# An antibody Fv against Dictyostelium nuclear transport factor 2

This site on nuclear transport factor 2 from Dictyostelium discoideum poses a mixed chemical problem. A helix and neighboring strands present hydrophobic side chains among charges of both signs, so a binder has to cover nonpolar surface while compensating polar groups for the water they lose.

Target sequence: MQSVDPQVVGVGKQFVEHYYGIFDSNRAGLTQIYQQQTTLTWEGKFLSGADAIVKHIVELPFQQTNRKINSIDCQQTYQPGIMITVTGTLIIDGEAKNQLKFVQVFNLASNNGSFLLINDFFRLVLD

Starting Fv: VH: EVQLVQSGAEVKKPGESLKISCKASGYQFTNYWINWVRQMPGKGLEWMGRIYPGMSETNYAGKFKDQVTISADKSISTAYLQWSSLKASDTAMYYCARHYDESFGMFDYWGQGTLVTVSS VL: DIQMTQSPSSLSASVGDRVTITCRASQDIRNYLNWYQQKPGKAPKLLIEWASQDQTGVPSRFSGSGSGTDFTFTISSLQPEDIATYYCQQYKNLPYTFGQGTKVEIK

Co-folded model of the target and the binder:
Amino acid sequence: MQSVDPQVVGVGKQFVEHYYGIFDSNRAGLTQIYQQQTTLTWEGKFLSGADAIVKHIVELPFQQTNRKINSIDCQQTYQPGIMITVTGTLIIDGEAKNQLKFVQVFNLASNNGSFLLINDFFRLVLD
Amino acid sequence: EVQLVQSGAEVKKPGESLKISCKASGYQFTNYWINWVRQMPGKGLEWMGRIYPGMSETNYAGKFKDQVTISADKSISTAYLQWSSLKASDTAMYYCARHYDESFGMFDYWGQGTLVTVSS
Amino acid sequence: DIQMTQSPSSLSASVGDRVTITCRASQDIRNYLNWYQQKPGKAPKLLIEWASQDQTGVPSRFSGSGSGTDFTFTISSLQPEDIATYYCQQYKNLPYTFGQGTKVEIK
Repeated sequence: MQSVDPQVVGVGKQFVEHYYGIFDSNRAGLTQIYQQQTTLTWEGKFLSGADAIVKHIVELPFQQTNRKINSIDCQQTYQPGIMITVTGTLIIDGEAKNQLKFVQVFNLASNNGSFLLINDFFRLVLD
Repeated sequence: EVQLVQSGAEVKKPGESLKISCKASGYQFTNYWINWVRQMPGKGLEWMGRIYPGMSETNYAGKFKDQVTISADKSISTAYLQWSSLKASDTAMYYCARHYDESFGMFDYWGQGTLVTVSS
Repeated sequence: DIQMTQSPSSLSASVGDRVTITCRASQDIRNYLNWYQQKPGKAPKLLIEWASQDQTGVPSRFSGSGSGTDFTFTISSLQPEDIATYYCQQYKNLPYTFGQGTKVEIK
């Protein structure tokens, strides 16, 4: 009754698991997800379009990543789509000393029964 | 396709050691917790503990702390549950199960179970 | 540790009946509660998370409600394939804990 539609939650969780599955296994594969209309703000740096976004992510100074997810929150948006907020800990190169808390926000737009990634915000949580 | 495949049934005597396994496939092993759940004959489910293989981070239920060891080998996507000295009271079905995060669904995929019988 | 108490421990009902199972937590767990189905000889299957959110592919006759300490699981129209033991499980605090189970049978 007073809950988010299970279908919205299911789509959002599936997207997050898929996105981080690719990011943490082979970041170049994110070309499957980012679109020409997608914008990313990564630690304050604004990037527009799949080529620029994927280039930035591939060139990050990490050999490998994995992450421990803390929370995933999903809500349907009015121009139908899904807004997703993720919090967790990014683990760089498998080392305990390289644990960084993060927040990431994804905005998916509905398009004829599918969803497209339109906006992406990534921030390390310092302090 | 996500699968958790557990090692086969074991028949043991009190005092013997045992290590059972849970091999994962179809997903990024290091991004998910693996839980161990005990079910004694005719009884309910008991959470024993978990491991986050990405960092080898473990948590144990108090009654199982120092009674078992939970470990993982990332290179073969396998989690383990291990006893140094079995007791007859360890006779049970043991399940592994994964979960992704604290906010949504706990144990979405389960292994088939490993029956451990400990008797003289 | 948070204790989870299920009621009843067993029940028998006819096909088409409404079945209700309750679960009470020993302290406030907000909505951090799952419901599992375990058929004889099988591993448990997650049906409901976050007290009321259905998993994909779960029949609409299964539902959950409640928050805080009192939770309800309902089968709106019992089917023969619903013979199983049902468990609630809290995940607000470690250690995760399960209710003792409710065995559901067909008359």

All structures and shifts in binding described here come from computation, not experiment. The prefixes H: and L: mark the binder's heavy and light chains, and target residues have no prefix. Numbering is sequential along each chain.

## The heavy-chain loops and CDR-L2

The first design changes H:Gly54 to Ser and H:Glu102 to Gln, and computed binding goes down sharply. Originally H:Gly54 only grazes Asn66, as H:Glu102 does Ile69 and Asn70. The variant has no reliable placement on the target, and those faint contacts neither explain the loss nor single out either change.

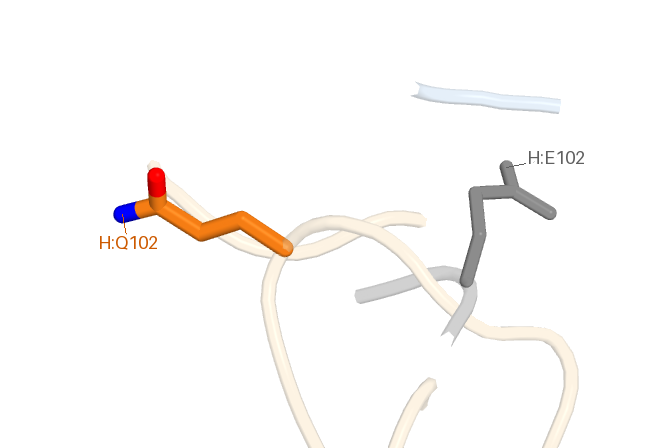
H:Glu102 to Gln, with the old binder overlaid on the new pose, the old side chain gray and the new one orange; target residues, blue in these close-ups, are too distant to appear. Only one of the repeated predictions is pictured each time, with dashes for its possible hydrogen bonds; the description keeps to bonds found in a majority of the models.

Changing H:Tyr32 to Lys, H:Met55 to Tyr and L:Gln53 to Ile in the starting design sends computed binding far down. H:Tyr32 had hydrogen-bonded to Glu17, H:Met55 had covered Ile91 and the Gly94 to Ala96 loop, and L:Gln53 had rested on Val9. Any of these contacts could matter, but no dependable complex emerges to show what replaces them.

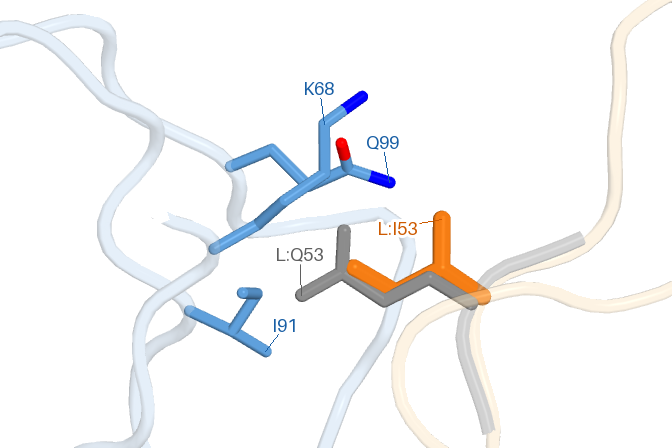
L:Gln53 to Ile, with the old binder overlaid on the new pose and target Lys68, Ile91 and Gln99 drawn.

The next design changes H:Met55 to Leu, H:Phe104 to Trp and L:Gln53 to His, and computed binding goes up. H:Leu55 keeps Ile91 and Ala96 while trading Gly94 and Glu95 for Gln99. Where H:Phe104 hardly reached the target, H:Trp104 lies against Val9, Lys13 and Ile72 and hydrogen-bonds to the Ile72 backbone, as suits a larger ring bearing an NH. L:His53 keeps Val9 and adds packing against Pro6 and a hydrogen bond to its backbone. The three changes cannot be credited separately, and all are carried forward.

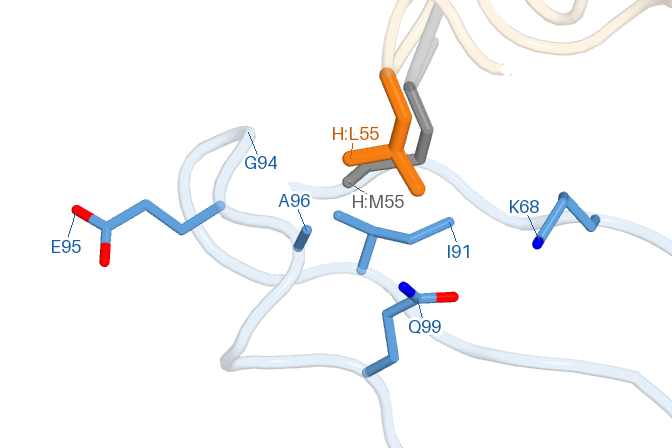
H:Met55 to Leu, with target Lys68, Ile91, Gly94, Glu95, Ala96 and Gln99.

## Around the helix

With H:Tyr100 changed to Met, computed binding goes down from the best design so far. Methionine still reaches Ile69 and Ile72 but not Glu17, which also loses its hydrogen bond from H:Tyr32. New backbone bonds nearby do not make up the difference, suggesting that the ring is useful because it spans helix and strand.

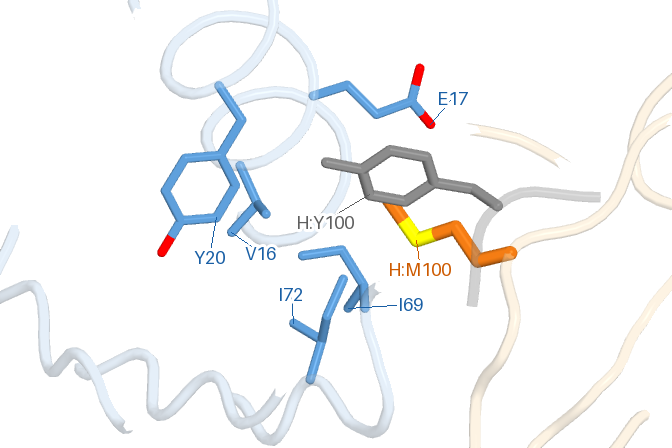
H:Tyr100 to Met, with target Val16, Glu17, Tyr20, Ile69 and Ile72.

Changing H:Asn31 to Asp brings computed binding steeply down. The asparagine hydrogen-bonds to Asp24, Asn66 and the Arg67 backbone. Aspartate lacks the amide's donor group and might be repelled by Asp24, though the modelled complex is too uncertain to confirm this.

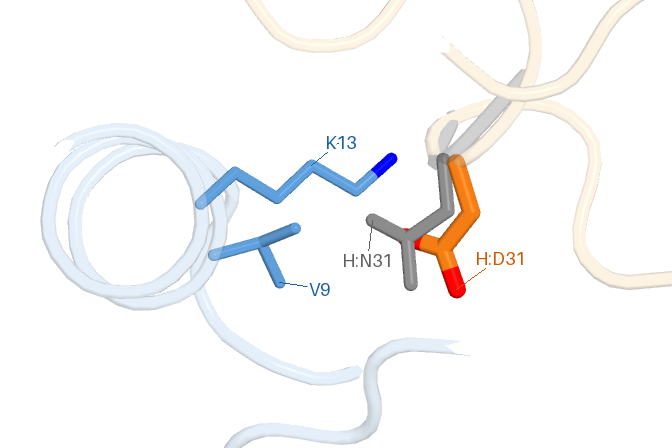
H:Asn31 to Asp, with the old binder overlaid on the new pose and target Val9 and Lys13 drawn.

Changing L:Asp54 to Val leaves computed binding about level. Both residues merely brush Pro6, and the heavy chain gains some contacts while losing others. The change is not kept.

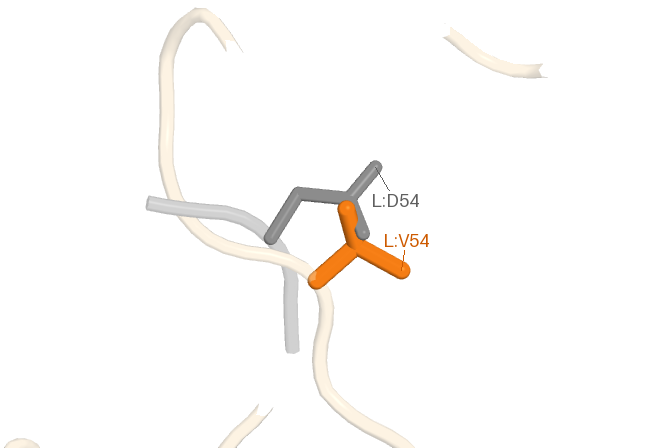
L:Asp54 to Val, with no target residue near enough to draw.

## Acidic side chains of the binding loops

When H:Asp101 is changed to Asn, computed binding goes a long way down. The aspartate sits against Ile69 and Ile72, and the variant cannot be placed with confidence. The two side chains are similar in size, so charge may matter, but these packing contacts do not show why.

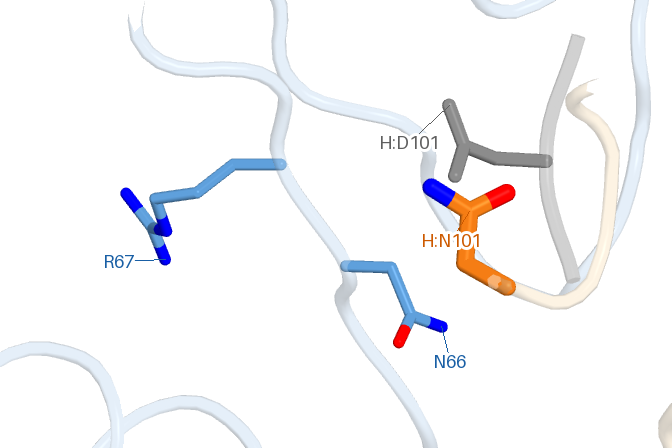
H:Asp101 to Asn, with the old binder overlaid on the new pose and target Asn66 and Arg67 drawn.

A design changing H:Glu57 to Met takes computed binding down sharply. Glutamate forms a salt bridge with Lys68 that neutral methionine cannot supply. Losing that pair is the likely cause, although there is no trustworthy pose to inspect.

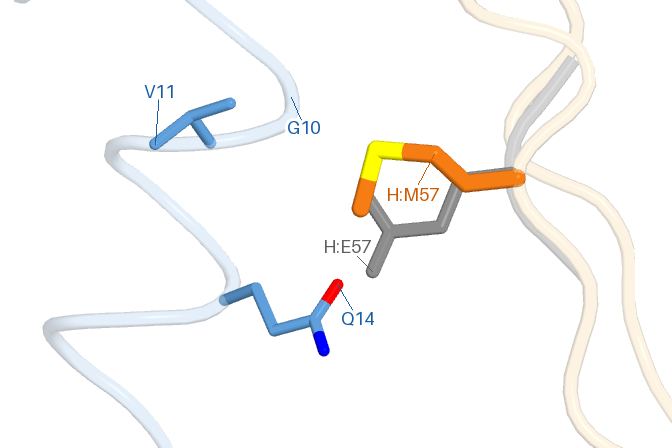
H:Glu57 to Met, with the old binder overlaid on the new pose and target Gly10, Val11 and Gln14 drawn.

With L:Asp54 changed to Leu, computed binding goes up slightly. Aspartate only skimmed Pro6, and leucine has no persistent target contact. Elsewhere, H:Glu102 and H:Ser103 gain backbone-to-backbone hydrogen bonds with Ile69 and Asn70 respectively, and H:Met106 meets Lys13. The effect appears indirect, and since valine made little difference, removing the charge is not a sufficient explanation. Leucine is carried forward.

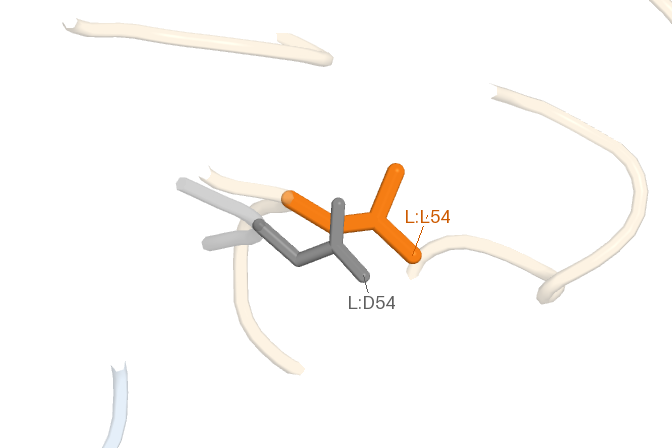
L:Asp54 to Leu, with no target residue near enough to draw.

## The Val9 and Lys13 patch

Changing H:Trp104 to Val moves computed binding down. In the best design so far, tryptophan touches Val9 and hydrogen-bonds to the Ile72 backbone. Valine contacts Val9 and Lys13 and bonds to Lys13 through its own backbone, but the Ile72 bond disappears, as do the backbone bonds from H:Glu102 to Ile69 and Asn70. The indole probably helps hold CDR-H3 against the strand.

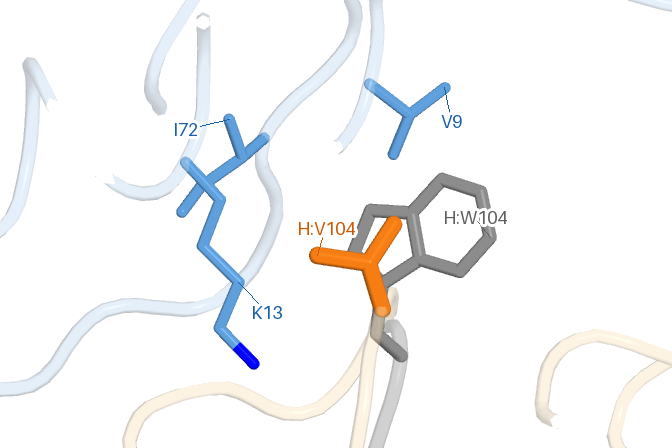
H:Trp104 to Val, with target Val9, Lys13 and Ile72.

The next design changes the framework residue L:Glu49 to Phe, and computed binding goes up strongly. Although the glutamate paired with Lys13 in the starting design, it has no lasting partner by this stage. Phenylalanine settles against Val9, and H:Leu55 gains contact with Glu95. Exchanging an idle charge for a ring that covers nonpolar surface plausibly explains the gain, and the change is kept.

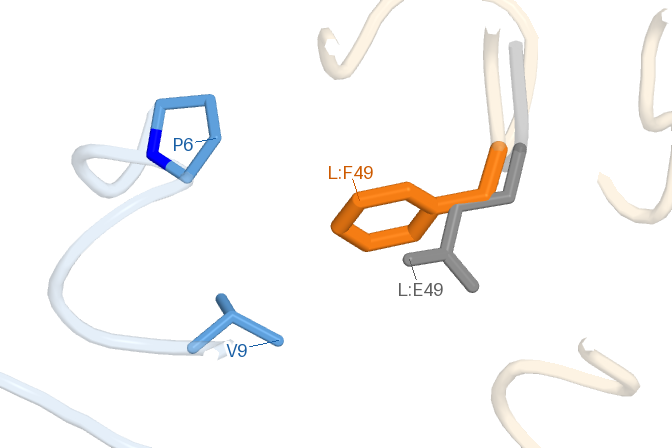
L:Glu49 to Phe, with target Pro6 and Val9.

## Along the Asn66 to Ile72 strand

Changing H:Ser103 to Asn nudges computed binding down. Both residues bond to the backbones of Asn70 and Ile72 and lie against Ser71, so local contacts do not explain the difference. The small cost may arise elsewhere: H:Asp101 loses a salt bridge it now makes with Lys13, and H:Leu55 leaves Glu95, although L:His53 gains a bond to the Val4 backbone.

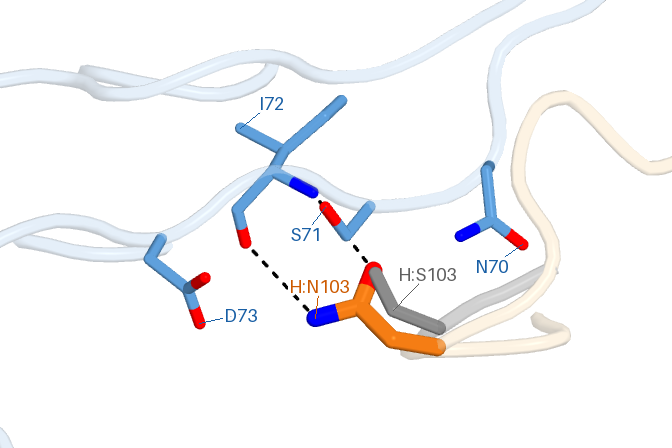
H:Ser103 to Asn, with target Asn70, Ser71, Ile72 and Asp73.

H:Asn31 to Asp is tried again, now alongside L:Leu54 and L:Phe49, and computed binding goes down slightly. The Arg67 backbone bond survives, but the hydrogen bond to Asp24 gives way to two negative charges close together. H:Gln28 picks up contacts with Asp24. The same change cost much more earlier, so this background seems better able to absorb the mismatch.

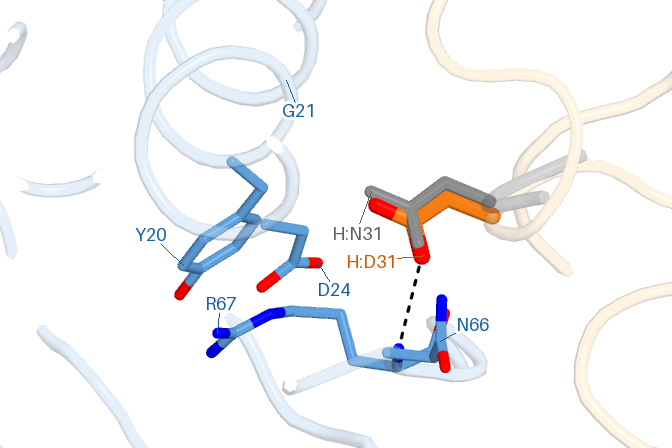
H:Asn31 to Asp, with target Tyr20, Gly21, Asp24, Asn66 and Arg67.

Together, H:Tyr100 to Leu and H:Ser103 to Arg drive computed binding far down. Tyrosine covered Val16, Glu17, Ile69 and Ile72, whereas leucine reaches only Lys13, and H:Tyr32 also parts from Glu17. Arginine keeps Asn70 and Ser71 but loses the Ile72 backbone bond. The earlier methionine result suggests that removing tyrosine contributes, though each change's share is unknown.

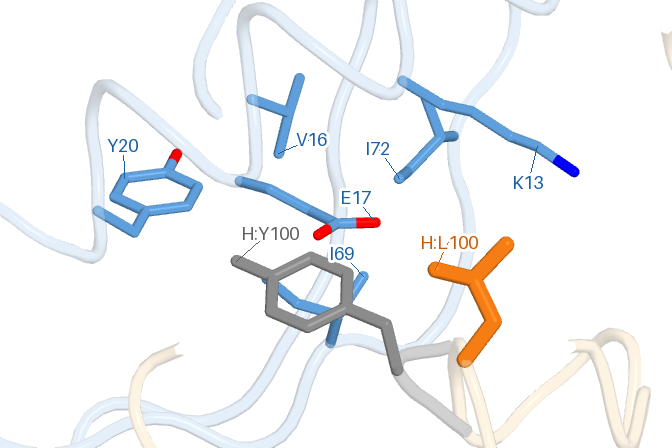
H:Tyr100 to Leu, with target Lys13, Val16, Glu17, Tyr20, Ile69 and Ile72.

## The whole interface

The best design overall carries H:Met55 to Leu, H:Phe104 to Trp, L:Glu49 to Phe, L:Gln53 to His and L:Asp54 to Leu. Its computed binding is far above that of the starting design, and its interface is predicted with confidence.

Final Fv: VH: EVQLVQSGAEVKKPGESLKISCKASGYQFTNYWINWVRQMPGKGLEWMGRIYPGLSETNYAGKFKDQVTISADKSISTAYLQWSSLKASDTAMYYCARHYDESWGMFDYWGQGTLVTVSS VL: DIQMTQSPSSLSASVGDRVTITCRASQDIRNYLNWYQQKPGKAPKLLIFWASHLQTGVPSRFSGSGSGTDFTFTISSLQPEDIATYYCQQYKNLPYTFGQGTKVEIK

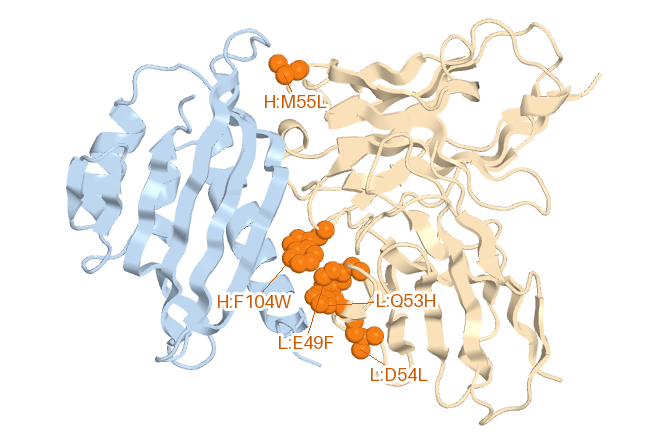
The final complex, with the target pale blue, the binder pale orange and the side chains that differ from the start as orange spheres.

The predictions favor a CDR-H3 that pairs its backbone with Ile69 and Asn70, flanked by two aromatics: H:Tyr100 bridging helix and strand, and H:Trp104 joining Val9 to the Ile72 backbone. Between them, H:Ser103 is mildly preferred over asparagine. They also favor a hydrophobic ring, L:Phe49, against Val9. H:Leu55 on Ile91 and L:His53 on Pro6 are supported only as part of a group, and L:Leu54 adds a little.

Around this core, the models prefer matched polar partners: acidic H:Glu57 for Lys68, acidic H:Asp101 near Lys13, the neutral amide of H:Asn31 for Asp24 and, though never changed alone, H:Tyr32 for Glu17. They argue against neutralizing those two acids, placing a negative charge beside Asp24, or replacing either of the two CDR-H3 aromatics with an aliphatic side chain.